# Fitting a helical minibinder to a thioesterase domain

The surface this binder covers is mostly β-strands and their adjoining loops, where exposed leucines lie among arginines, lysines and polar side chains. It belongs to a thioesterase domain-containing protein from Alphaproteobacteria.

Target sequence: MNDSQMPAAIEAHSPYSESLGMEVVAATLDEVILRMPVTRTLTNRNGVLHGGAIMSLADHAAGTATHLRLPPGAATTTLESKTNFLRPIRLGDVAEARPRPLHLGRTTMIWQTDILRSDGKLAAVVIQTQLVLEWKEPA

The binder has 80 residues and meets the target with three helices and a loop.

Starting design: SYWLERFFERNGITSRAGKEAVVARELAKLEAHHRRVLAQVEEAPQENPQLSPEQAEQIRQMLRDDYQIARADILGALDH

A model of the two together, with the target as the first chain:
Amino acid sequence: MNDSQMPAAIEAHSPYSESLGMEVVAATLDEVILRMPVTRTLTNRNGVLHGGAIMSLADHAAGTATHLRLPPGAATTTLESKTNFLRPIRLGDVAEARPRPLHLGRTTMIWQTDILRSDGKLAAVVIQTQLVLEWKEPA
Amino acid sequence: SYWLERFFERNGITSRAGKEAVVARELAKLEAHHRRVLAQVEEAPQENPQLSPEQAEQIRQMLRDDYQIARADILGALDH
């Protein structure tokens, strides 16, 4: 059996998420937790985690949470995402993402993802809408 | 909530009391998390001078609005 032709969506990291060093700590229907060590390549000019990297982590977390709930053959894409930055995360720390559902519908899911520092303090809050697409691969 | 309705079906939860127990548990989790997040946002200006108390209040109001969406979604599972 050749499983390489079927993406294991909840178990596969994208090349992008791998390039940022994202790690899956938990990925179940009850709980998704991702972590991303803050390396120098992810920092802005002030030596803190780049806002774009924070947004990337949140996007992957909510996308993972949505994907776990997809019916077979369905896909998901991000419709919109809004980030409020609250505290910096410094080089050498670890950012942690925890998505929580605001709305779990048939065609849309809305997530509030907390971005935490290793000390447990909240660095950002991301509100993100995922579309559920009933997708068939083109012939 | 479409997902909670599917959850009831998949797990054979058919009684009103059974559904209310699940909903109550989900609401308790939602409220506990919401209170923790609001406290973290309220305290953030003391730890981040670039964030004003006025901006933090705007963020708290947005989170209160989102909380009501989430609460309504969970409660909607009892309307079938």

All structures and changes in binding here are predictions, not measurements. Each mutant is built on, and compared with, the best design so far. Replacements are always in the binder, and the partners they touch are in the target.

## 1. What does D66E do to helix 3?

Binder D66 rests against target L102.

Result: The replacement is predicted to be neutral and is not kept. The longer glutamate also reaches target I127, to no evident benefit.

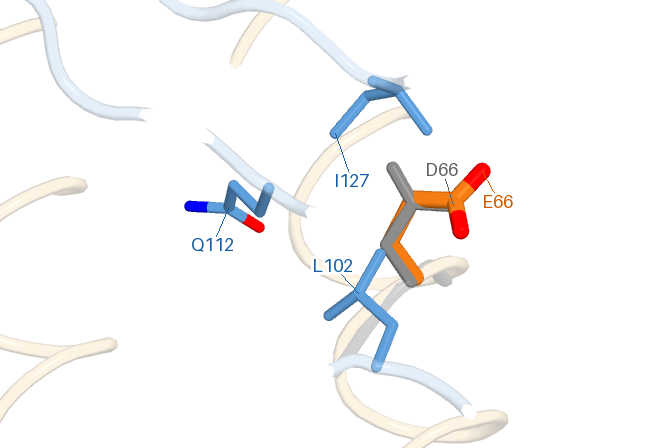
D66E near L102, Q112 and I127, with the old side chain gray, the new one orange and target residues blue. In every panel, a dashed line is a polar contact in that particular model; the description keeps to bonds found in a majority of the models.

## 2. How does M62L fare?

M62, in helix 3, lies against target K82.

Result: This mutant comes out behind in the prediction. Leucine only grazes K82, although binder D66 picks up target I127. Methionine's longer, flexible chain may fit better.

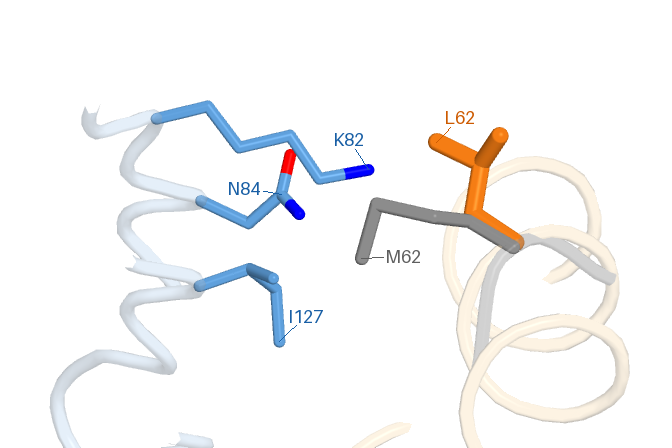
M62L beside target K82, N84 and I127.

## 3. What happens with H33L?

H33, in helix 2, leans on target R100 and hydrogen-bonds to D114.

Result: A weaker binder is expected. Leucine still touches R100 but cannot bond to D114, a loss that probably outweighs binder M62's new contact with I127.

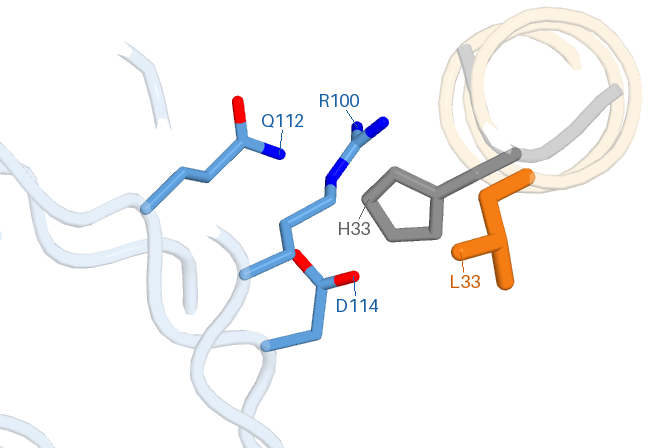
H33L with target R100, Q112 and D114.

## 4. What comes of Q40E/N48M?

Q40, in helix 2, hydrogen-bonds to target R87 and the L122 backbone. Loop residue N48 bonds to the L86 backbone.

Result: The pair is predicted to be strongly deleterious. E40 keeps its partners and forms a salt bridge with R87. M48 touches L86, R87 and P88 but loses the hydrogen bond, and binder L51 leaves L86. The loop is a plausible cause, though neither replacement is tested alone.

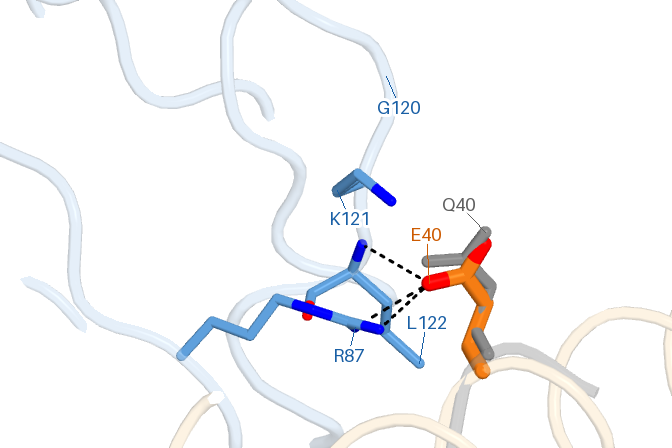
Q40E among target R87, G120, K121 and L122.

## 5. How does Y2Q/V41A compare?

Y2, in helix 1, covers target G105 and R106 and makes a backbone hydrogen bond with L104. V41, in helix 2, touches L86.

Result: The mutant falls far behind in the prediction. Q2 keeps only G105, while A41 still meets L86. Both replacements remove nonpolar bulk, so either could be responsible.

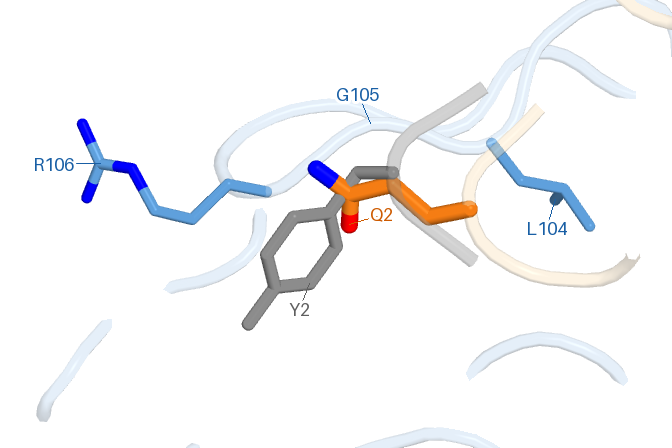
Y2Q next to target L104, G105 and R106.

## 6. What is the effect of E43Q/D73L?

E43, in helix 2, just brushes target R87. D73, in helix 3, hydrogen-bonds to H103 and the L104 backbone.

Result: Binding is less likely, by the model. Q43 remains peripheral, while L73 touches H103 but makes neither bond. Those lost bonds may explain the drop, though E43Q could contribute.

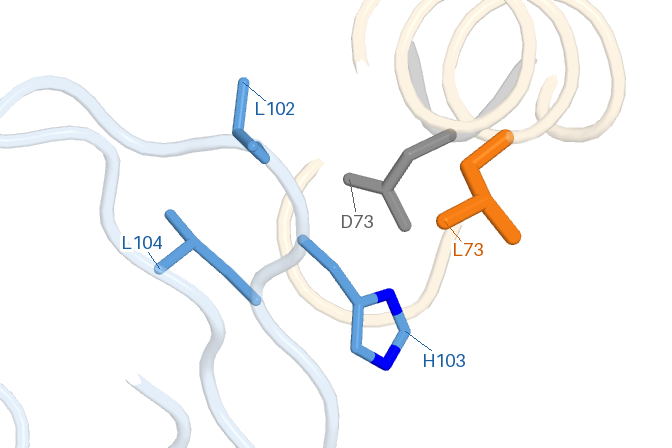
D73L facing target L102, H103 and L104.

## 7. What does H33N/V41D do to helix 2?

Binder H33 contacts target R100 and D114, and V41 sits on L86.

Result: The combination is predicted to be severely damaging. No reliable bound arrangement emerges, so contacts cannot explain why. Asparagine may fall short of D114, or aspartate's charge may suit L86 poorly.

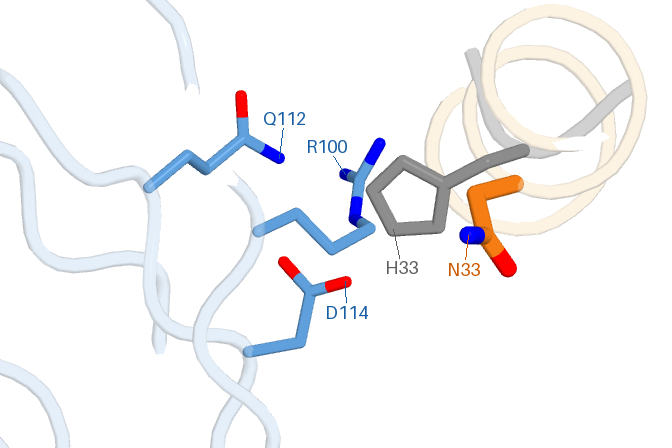
H33N with target R100, Q112 and D114.

## 8. How does E47Y/D66E fare?

E47, in helix 2, forms salt bridges with target R87 and K121. Binder D66 touches L102.

Result: A much weaker binder is expected, and its placement is too uncertain to read contacts. Since D66E alone is neutral, suspicion falls on E47Y, which removes the charge behind both bridges.

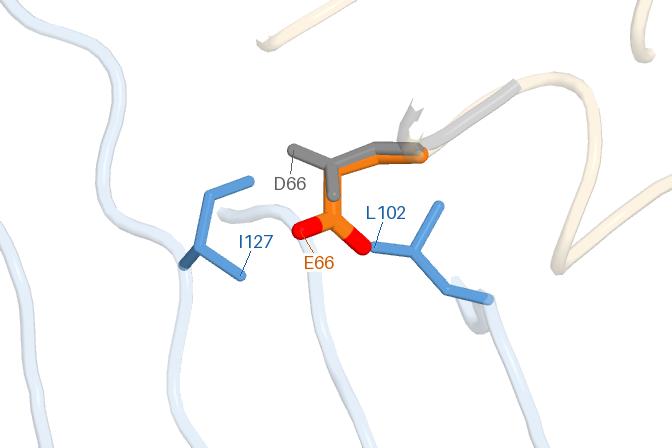
D66E near target L102 and I127.

## 9. What happens with Q40D?

Binder Q40 hydrogen-bonds to target R87 and the L122 backbone, and also lies against L122.

Result: The mutant comes out ahead in the prediction and becomes the best design so far. D40 preserves these contacts and forms a salt bridge with R87. Binder E47 gains another with target R117, while M62 leaves K82. Negative charge probably suits this basic patch. Glutamate bridges R87 too in mutant 4, but N48M obscures its effect there.

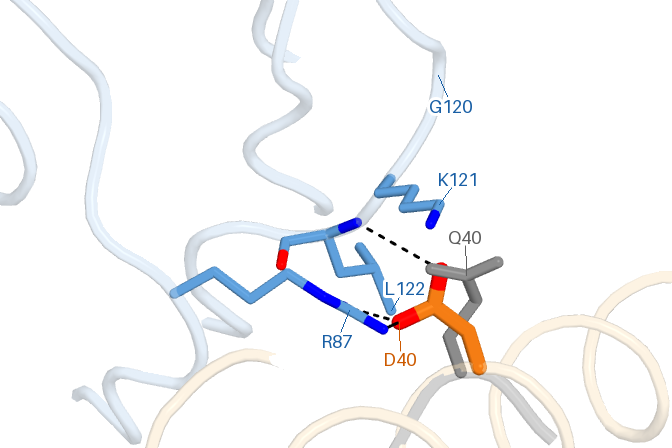
Q40D among target R87, G120, K121 and L122.

## 10. What does I59V change?

I59, in helix 3, rests on target N84.

Result: The replacement is predicted to be tolerated, without gain, and is set aside. Valine touches both N84 and L86, so either branched side chain seems adequate.

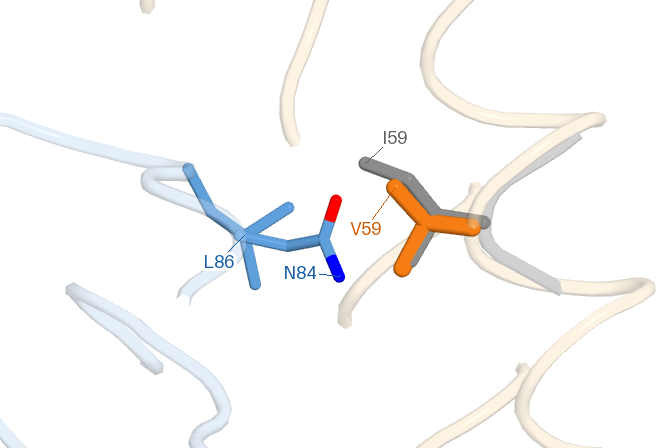
I59V beside target N84 and L86.

## 11. What comes of I74R?

I74, in helix 3, has no consistent partner on the target.

Result: A stronger binder is expected, and I74R joins Q40D. Arginine hydrogen-bonds to the backbones of P101 and L102, and binder D73 regains its bond to L104. Binder Y2 loses its L104 bond, and W3 leaves target R69. Arginine's reach and hydrogen-bond donors probably provide the gain.

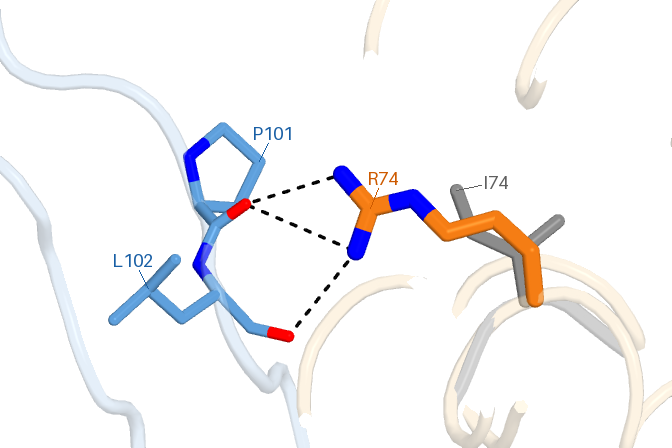
I74R alongside target P101 and L102.

## 12. How does Y2L/A17E compare?

Binder Y2 now touches target G105 and R106. A17, in helix 2, makes no lasting contact.

Result: The prediction is essentially unchanged, and neither replacement is kept. L2 holds both contacts and restores the L104 backbone bond, while E17 finds no partner. An aromatic ring seems unnecessary at position 2.

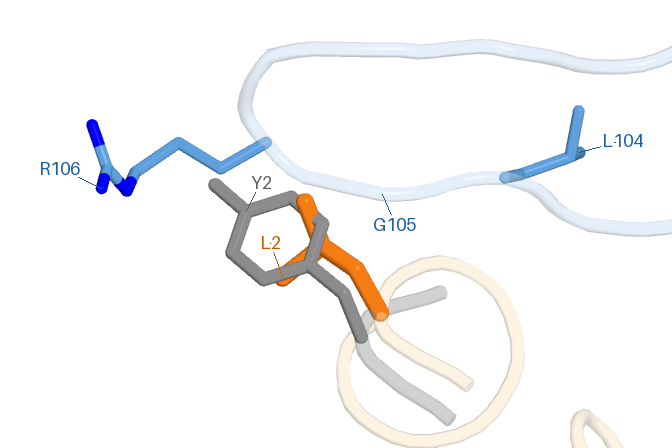
Y2L next to target L104, G105 and R106.

## 13. What does L63I/R74Y do to helix 3?

Binder L63 skims target Q112 and V125. R74 bonds to the P101 and L102 backbones.

Result: The pair is predicted to be deleterious. I63 settles against V125, but Y74 bonds only to P101, and binder D73 loses its L104 bond. Thinner hydrogen bonding may be the cause, though the replacements are not separated.

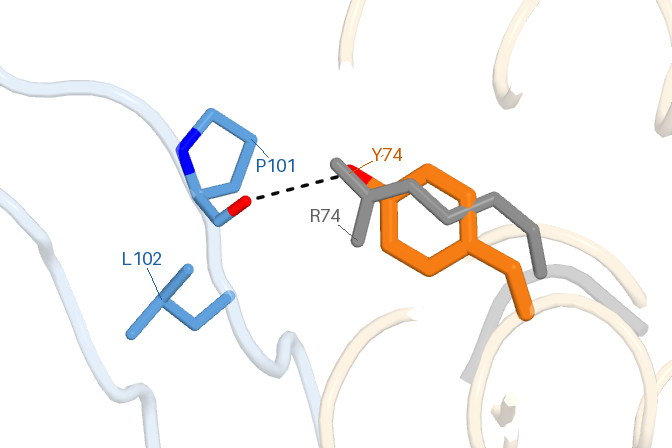
R74Y alongside target P101 and L102.

## 14. What is the effect of R35Q?

R35, in helix 2, has no regular contact with the target.

Result: By the model, binding is about as likely as before, so R35 stays. Glutamine finds no partner either, consistent with a position outside the interface.

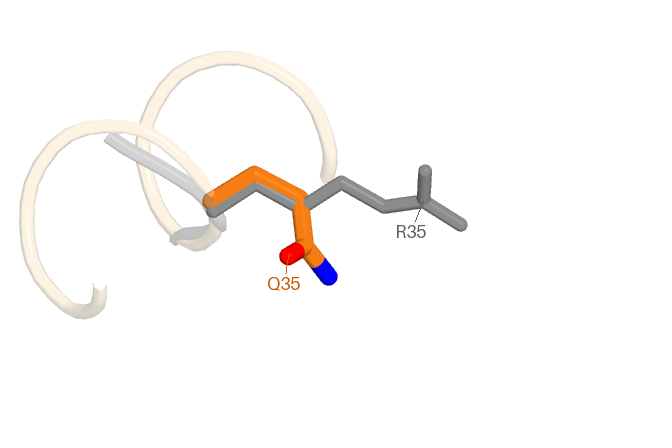
R35Q, with no target residue close enough to draw.

## 15. What happens with A44E?

A44, in helix 2, sits against target L86.

Result: The replacement is predicted to be highly damaging. Glutamate leaves L86 and scarcely reaches R87. Binder V41 also loses L86, and D73 its L104 bond. A larger, charged side chain probably disrupts this close nonpolar fit.

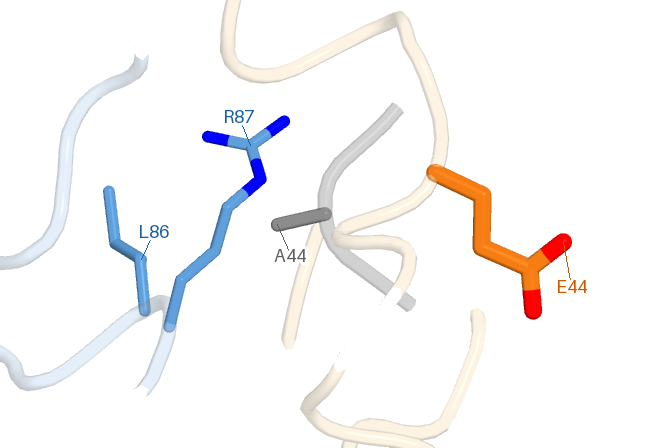
A44E by target L86 and R87.

## 16. How does Y2L/D66N fare?

Binder Y2 touches target G105 and R106, while D66 now meets L102 and I127.

Result: The pair is predicted to be advantageous and is kept. L2 retains R106, and N66 retains L102. Binder W3 gains P101 and M62 gains I127, although D73 and R74 lose their bonds to L104 and L102, respectively. Removing a charge beside L102 may help, but D66N is never tested alone, and the contacts offer no clear explanation.

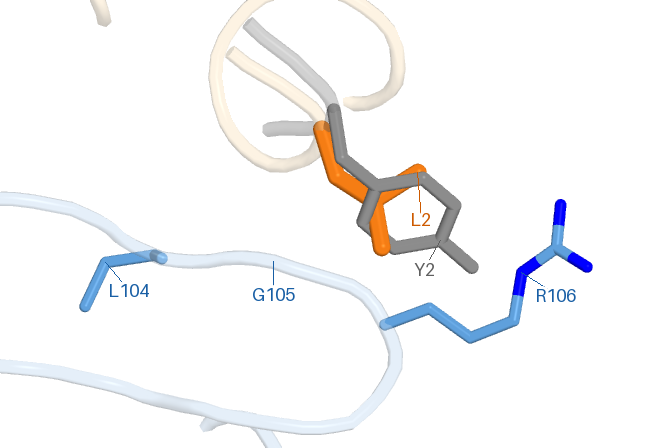
Y2L next to target L104, G105 and R106.

## What this target wants from a binder

The best design overall carries Y2L/Q40D/D66N/I74R. It comes out far ahead of the start in the prediction, with a confidently modelled interface.

Final design: SLWLERFFERNGITSRAGKEAVVARELAKLEAHHRRVLADVEEAPQENPQLSPEQAEQIRQMLRDNYQIARADRLGALDH

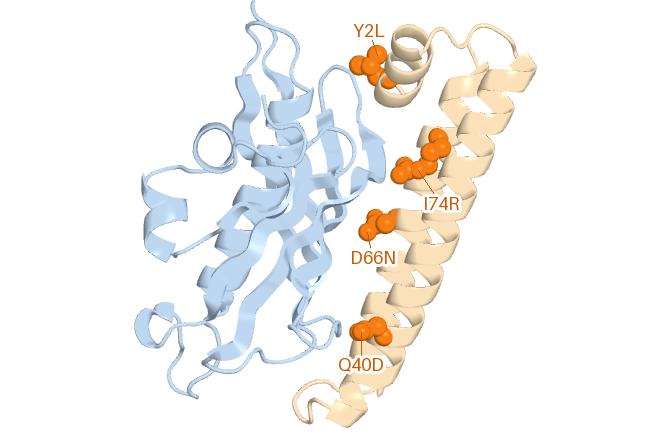
The final complex, with the target pale blue, the binder pale orange and side chains that differ from the start as orange spheres.

The predictions favor acidic side chains at binder positions 40 and 47, facing target R87 and, for E47, K121. Next door, target L86 appears to want compact nonpolar partners, V41 and especially A44, with binder N48 bonding to its backbone.

Along the target stretch from R100 to L104, hydrogen bonding is favored: binder H33 to R100 and D114, D73 to H103, and R74 to the P101 backbone. Methionine is preferred to leucine at binder position 62, and L2 with N66 does well as a pair.

The predictions argue against putting a bulky charged group at position 44, removing the charge at 47, or trading hydrogen-bonding side chains at 33, 48 and 73 for nonpolar ones. For 47, 48 and 73, that evidence comes only from paired replacements.